Student: The target is large ribosomal subunit protein uL29, from an unclassified Parcubacteria group organism.

Target sequence: MKQKKVRERTDDDLRDLFIQLKERLRVLRFDLAAGKVKNVREIRSVKKDIARILTEIRSRNKKQEASDK

Starting nanobody: QVQLVETGGGLVQAGGSLRLSCAASGNISSFDILGWYRQAPGKQRELVAAITSFGRAAYADSVQGRFTISRDNAKNAVYLQMNSLTPEDTAVYFCNAVGLGPSGPGEIEDYWGQGTQVTVSS

Predicted starting complex, target first:
């Protein structure tokens, strides 16, 4: 998922997408430990998507903190 | 390195309430998402509640309306208020903190506590 698509999501969507991807990552890591090696590229992709979501959450939080002061 | 320590677990009768606390050794305002997960014997760990740094909370369907996640940056703590408990809520409850590391967006920090046991008797 590209960063500009992440920026189009609502705050609730970002939270929900993070929760979904974190669960997906847990499952993929469990499967990798069980020897299902075909999913290594998906693990990298999910980690990248999580990082993009966290980046946007942090950006929105900084804007909110500035507004509240 | 951040350490998370859960407290407030214990034995409670069905219909009762408990409040779990999660103390962090580092500054919780630096994390982007805080959450509570639980793991019952013989089951996989599952999400209970999560809250973003801007205050948007989500709950598992099984706890919606009964549990409330909150955060207190001044006290450096995350809480889970659990009301109307049932035996199905029996599990070890884990605090979780996730955020970008200080090195930038390529580094994800994902910290877990040791867990606190919650047992709900009928």
């Amino acid at each position: 998922m590209k960063q500009k698509k992440v920026r189009e999501r609502t705050d609730d969507d970002l939270r929900d997408l993070f929760i979904q991807l974190k669960e997906r990552l847990r499952v993929l890591r469990f499967d990798l430990a069980a020897g299902k090696v075909k999913n290594v590229r998906e693990i990298r992709s999910v980690k990248k998507d999580i990082a993009r979501i966290l980046t946007e959450i942090r950006s929105r939080n900084k804007k909110q903190e500035a507004s509240d002061k | 390195q951040v350490q998370l320590v859960e407290t407030g677990g214990g034995l409670v009768q069905a219909g009762g309430s408990l409040r779990l606390s999660c103390a962090a050794s580092g500054n919780i305002s630096s994390f982007d998402i805080l959450g509570w997960y639980r793991q019952a014997p013989g089951k996989q760990r599952e999400l209970v509640a999560a809250i973003t740094s801007f205050g948007r909370a989500a709950y598992a369907d099984s706890v919606q309306g009964r549990f409330t996640i909150s955060r207190d940056n001044a006290k450096n703590a995350v809480y889970l208020q659990m009301n109307s408990l049932t035996p199905e809520d029996t599990a070890v409850y884990f605090c979780n903190a996730v955020g970008l590391g200080p090195s930038g967006p390529g580094e994800i920090e994902d910290y877990w506590g040791q867990g606190t046991q919650v047992t709900v008797s009928s």

Tutor: All structures and outcomes here are computed predictions, not experimental measurements.

Student: Numbering each chain sequentially, what do the binder mutations A50G, S53H, R56Y and L100T do?

Tutor: In CDR2, A50 touches target I19, S53 touches target N61, and R56 forms a salt bridge with target D12. In CDR3, L100 lies against target A51, L54, T55 and R58. Predicted affinity is far lower, and the binder cannot be placed reliably. Losing a charge pair and hydrophobic surface together may be responsible.

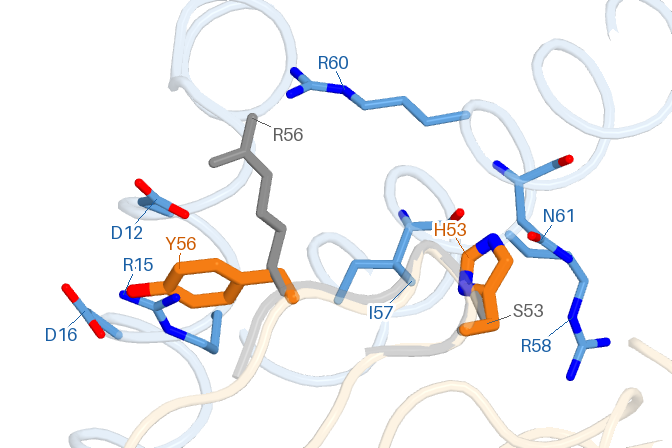
R56Y and S53H on the baseline pose near target D12 and N61, with old side chains gray, new ones orange and target residues blue. These views use one predicted model apiece and draw its polar contacts as dashes; a bond that most other predictions lack is treated as absent in the text.

Student: What about S30V, D32R, T52D and V98A?

Tutor: In CDR1, S30 has a backbone hydrogen bond to target R58, and D32 a salt bridge to it. T52 meets target R15, and V98 target F18 and L54. The set is predicted to impair binding severely, leaving no dependable pose. D32R plausibly turns attraction into repulsion, though the other mutations may contribute.

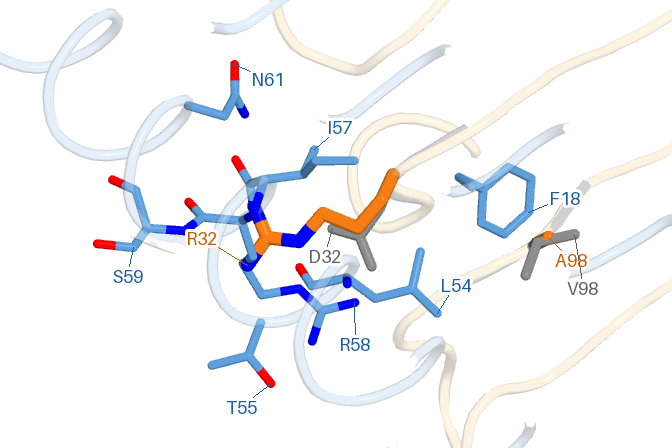
D32R and V98A on the baseline pose near target F18, L54 and R58.

Student: And F54L with P105L?

Tutor: F54 in CDR2 contacts target D11, I57 and R60, while P105 in CDR3 grazes target A51 and T55. The pair is predicted to improve binding and becomes the baseline. Binder L54 keeps those partners and adds target N61, whereas L105 has no lasting contact. T52 gains target I57 and R56 gains target R15, but S53 loses its contact and L100 its backbone hydrogen bond to target R58. Flexible leucine may fit better than a flat ring, but neither mutation is tested alone.

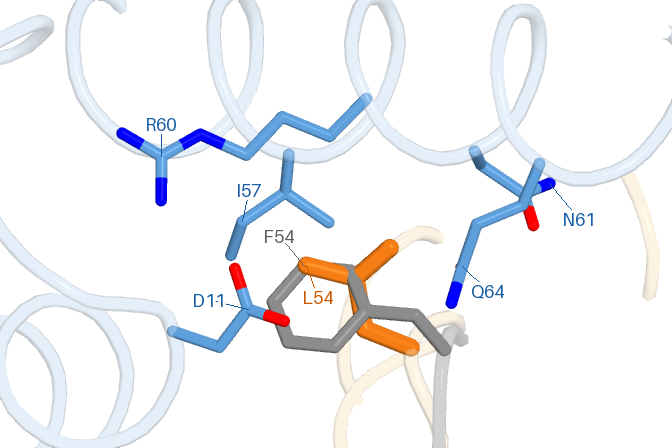
F54L beside target D11, I57, R60 and N61.

Student: How do D32L, G99K, L100I and D110P fare?

Tutor: D32 and CDR3's D110 form salt bridges with target R58 and K22, respectively. G99 skims target L54 and R58, and L100 covers the adjoining helix surface. Predicted affinity is much lower, with the pose uncertain. Removing two acids and adding a lysine probably suits this basic surface poorly.

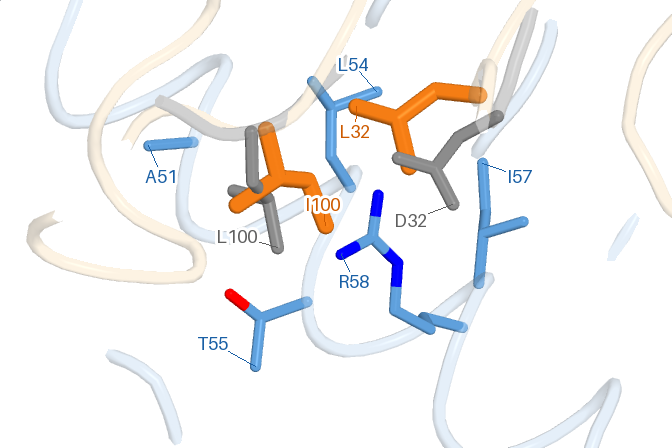
L100I and D32L on the baseline pose near target L54, T55 and R58.

Student: What does L100Y do alone?

Tutor: The leucine rests against target A51, L54, T55 and R58. This mutation is predicted to impair binding greatly, and no reliable complex emerges. The site may favor leucine's shape over a longer, rigid ring.

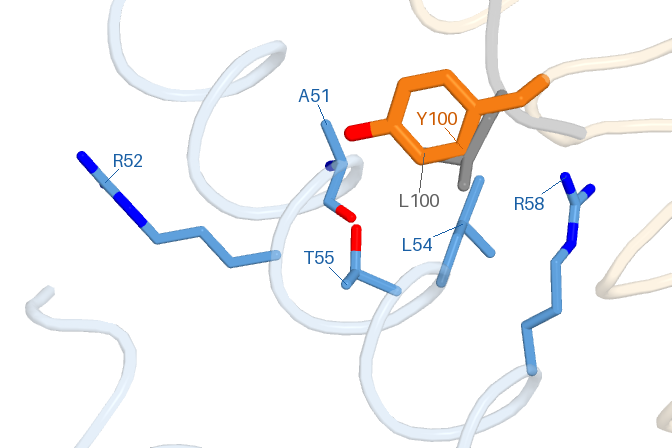
L100Y on the baseline pose near target A51, L54, T55 and R58.

Student: And I108Y?

Tutor: I108 in CDR3 touches a hydrophobic patch of target I50, A51 and L54. Predicted affinity is far lower, and the placement is doubtful. The ring may be hard to accommodate with the loops as they stand in this baseline.

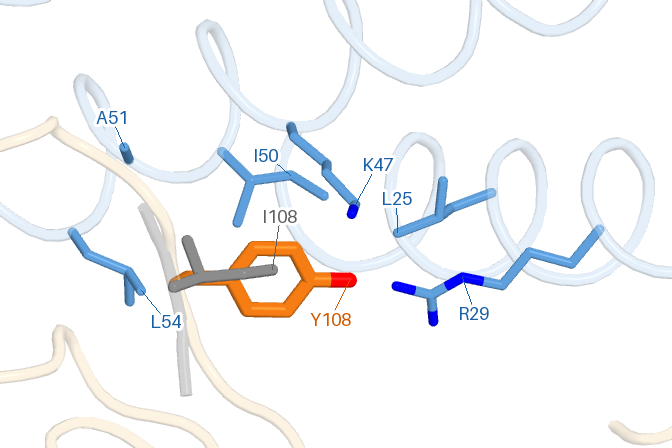
I108Y beside target K47, I50, A51 and L54.

Student: What happens with I33E, A58G, N96H and L100R?

Tutor: I33 in CDR1 contacts target F18, L54 and I57, and L100 also meets target L54. A58 touches target R15, and N96 hydrogen-bonds to target K22. Together they are predicted to impair binding sharply, with no trustworthy pose. Placing two charges against largely hydrophobic surface is a likely cause.

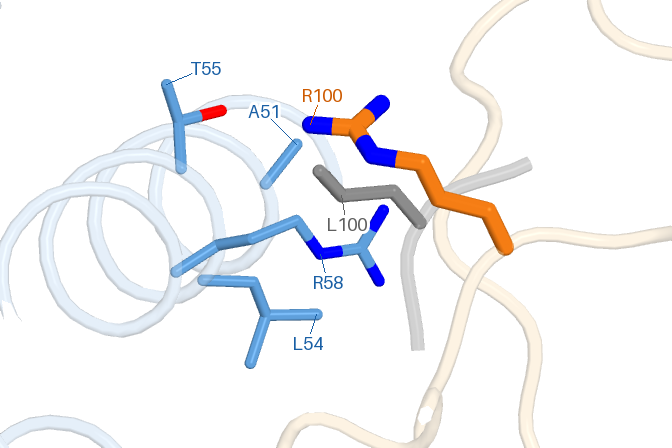
L100R on the baseline pose near target A51, L54 and R58.

Student: How about S30W, L54N, R56Y and A57Q?

Tutor: The backbones of S30 and A57 bond to target R58 and R15, respectively. Binder L54 lies by target I57, and R56 pairs with target D11 and D12. Predicted affinity is much lower, and the binding mode is unresolved. Tyrosine cannot replace those salt bridges, and asparagine offers less hydrophobic surface, so both are suspects.

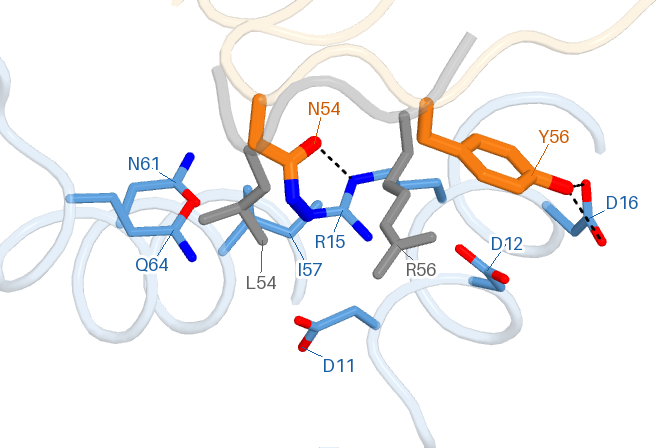
L54N and R56Y near target D11, D12 and I57.

Student: What do A58L and I108F give?

Tutor: A58 in CDR2 sits against target R15, and I108 against target I50, A51 and L54. These mutations are predicted to impair binding heavily, without a credible pose. Both add bulk at existing contacts, so crowding at either is possible.

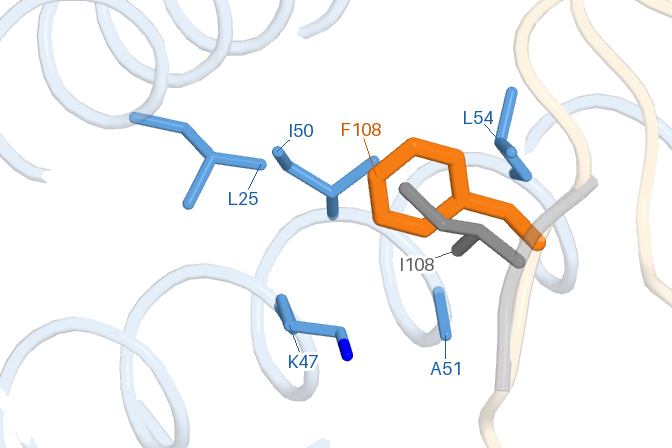
I108F beside target I50, A51 and L54.

Student: And D32P, I33S, A58G and G99A?

Tutor: D32 pairs with target R58, I33 meets target F18, L54 and I57, A58 touches target R15, and G99 only skirts the surface. Predicted affinity is far lower, with no firm placement. The set removes charge and hydrophobic surface, and proline may also distort CDR1.

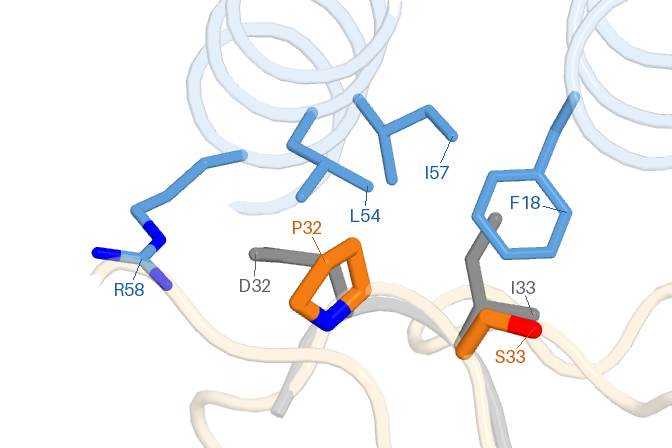
D32P and I33S on the baseline pose near target F18, I57 and R58.

Student: What about S30T with I108V?

Tutor: S30 holds target R58 through its backbone, and I108 touches target I50, A51 and L54. Though conservative, the pair is predicted to impair binding greatly and leaves the pose in doubt. Valine may cover that patch too thinly, but threonine's effect cannot be separated out.

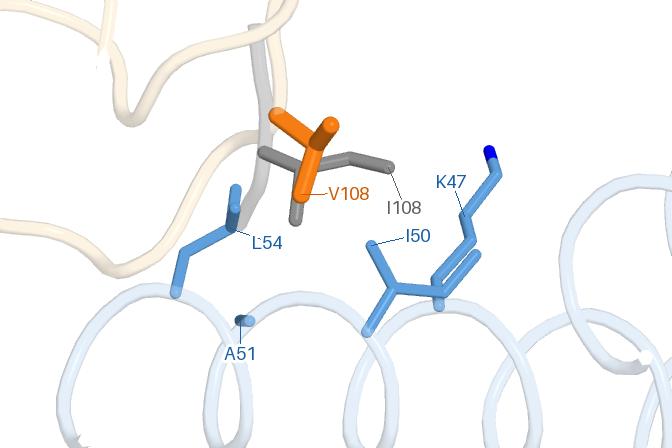
I108V beside target I50, A51 and L54.

Student: And S30R alone?

Tutor: The serine's contact is that backbone hydrogen bond to target R58. Predicted affinity is higher, so this design becomes the baseline. R30 keeps the bond and adds no contact, while T52 loses target I57 and R56 loses target R15. The contacts do not explain the gain.

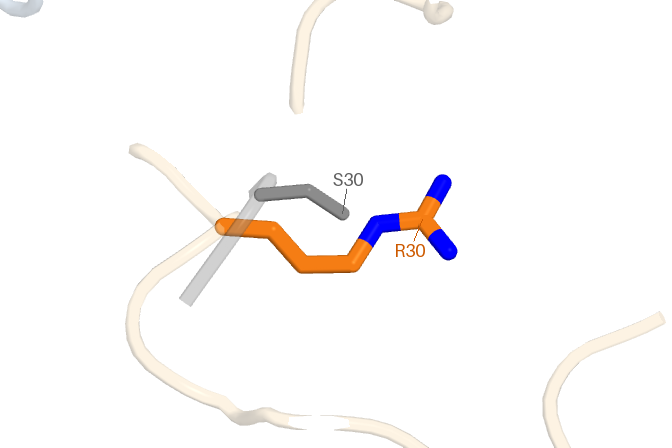
S30R, with no target residue near enough to be drawn.

Student: How do D32N, L54H, R56K and L100V fare?

Tutor: D32 and R56 form salt bridges with target R58 and D12, respectively. Binder L54 contacts target D11, I57, R60 and N61, and L100 spans target A51, L54, T55 and R58. The combination is predicted to impair binding severely, and no pose is convincing. Losing the acid and both leucines probably matters, and lysine may not reproduce arginine's geometry.

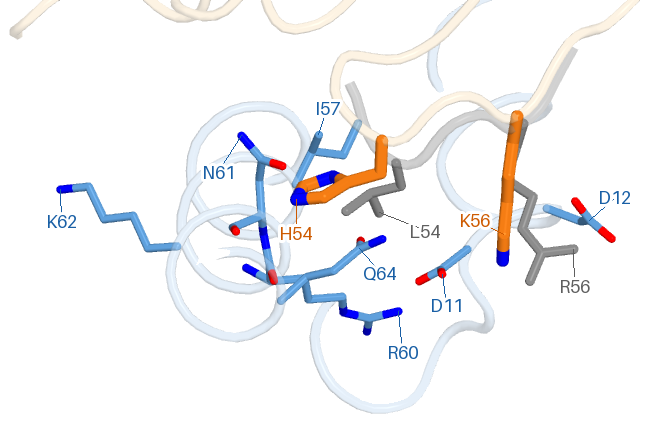
L54H and R56K on the baseline pose near target D11, D12 and I57.

Student: What do L54W, N96D, L100V and D110N do?

Tutor: The two leucines make the contacts just described, while N96 and D110 both engage target K22. Predicted affinity is much lower. D96 gains a salt bridge to target K22 and framework Y37 a hydrogen bond, but N110 hardly reaches it. W54 loses target N61, and R56 loses target D11. V100 keeps only target L54 and a backbone bond to target R58. Relocating a salt bridge apparently cannot offset the lost packing.

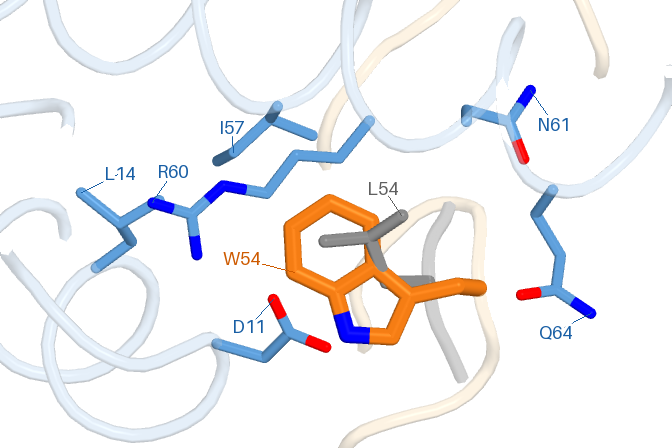
L54W beside target D11, I57, R60 and N61.

Student: And D32G?

Tutor: D32 touches target L54 and R58 and forms a salt bridge with the latter. This single mutation is predicted to impair binding drastically, leaving the binder without a clear position. The charge pair is probably an anchor, although glycine could also loosen CDR1.

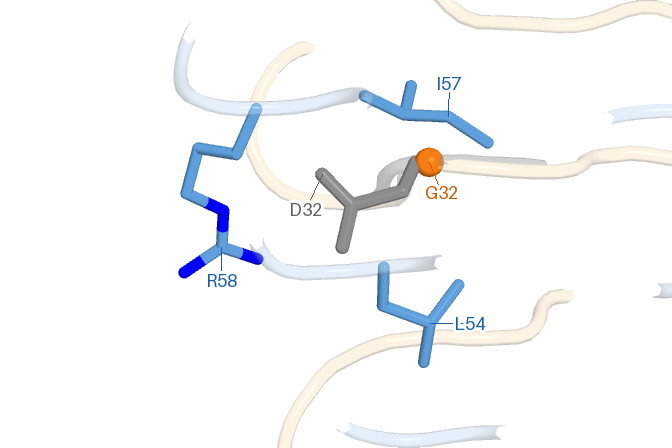
D32G on the baseline pose near target L54 and R58.

Student: What about I33V, G101S, G104V and I108Y?

Tutor: I33 contacts target F18, L54 and I57, and I108 now meets target K47, I50, A51 and L54. Neither CDR3 glycine has a persistent contact. The set is predicted to improve binding and becomes the baseline. Y108 keeps the isoleucine's partners, V33 retains only target F18, and T52 regains target I57. S101 and V104 make no stable contact.

I108Y alone is predicted to impair binding on an earlier baseline, so its effect seems to depend on context. Replacing the glycines may steady CDR3, or V33 or R30 may help accommodate the ring, but no single mutation can take the credit.

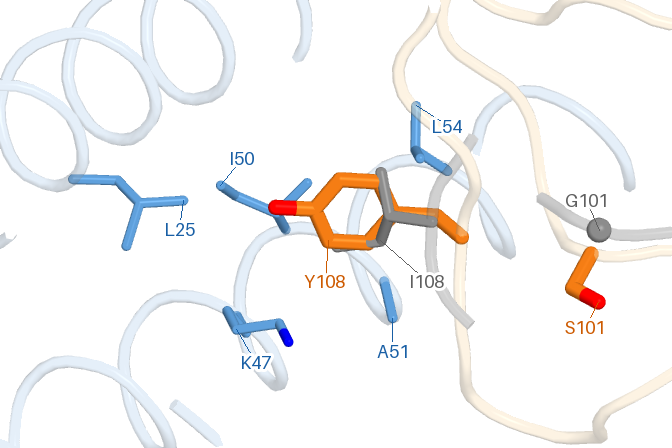
I108Y and G101S with target K47, I50, A51 and L54.

Student: And R56Y, A57D, A58F and G99Y?

Tutor: R56 pairs with target D12, A57 and A58 meet target R15, and G99 brushes target L54 and R58. Predicted affinity is far lower, with no dependable pose. The salt bridge cannot form, and three new rings may crowd the interface.

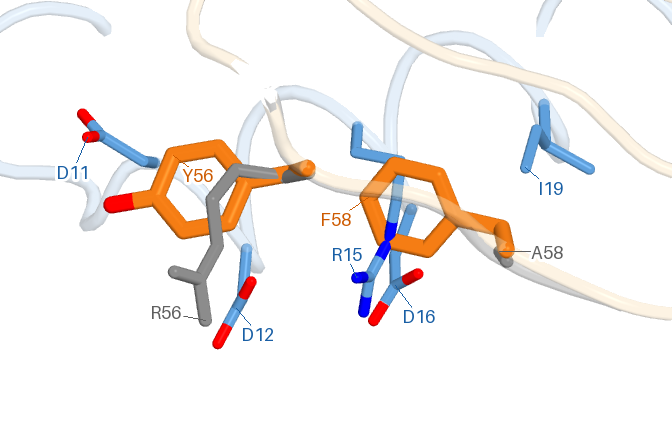
R56Y and A58F on the baseline pose near target D12, R15 and I19.

Student: Which design is best overall?

Tutor: The one carrying S30R, I33V, F54L, G101S, G104V, P105L and I108Y. Its predicted affinity is far higher than the starting nanobody's, and its interface is modelled with confidence.

Final sequence: QVQLVETGGGLVQAGGSLRLSCAASGNISRFDVLGWYRQAPGKQRELVAAITSLGRAAYADSVQGRFTISRDNAKNAVYLQMNSLTPEDTAVYFCNAVGLSPSVLGEYEDYWGQGTQVTVSS

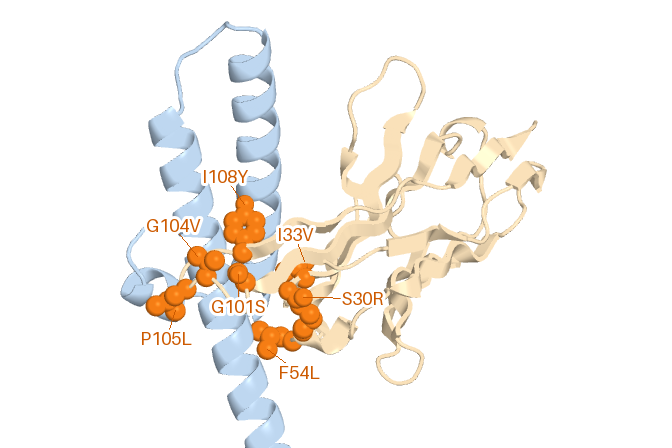
The final complex, with the target pale blue, the binder pale orange and side chains that differ from the start as orange spheres.

Student: What does this target want from a binder?

Tutor: The predictions favor hydrophobic side chains along its helices: binder V33 and V98 at target F18, leucine 54 at target I57, and L100 across target A51, L54 and T55. Binder Y108 covers target I50 and its neighbors, but is favored only in the final combination. Around these, the predictions favor complementary charges: binder D32 for target R58, R56 for target D12, and D110, with polar N96, for target K22. Small binder A50 and A58 meet target I19 and R15.

They disfavor removing those charges, putting charges on the hydrophobic patch, and replacing L100. The single mutations D32G and L100Y give the clearest warnings, while most of the other preferences are inferred from grouped mutations.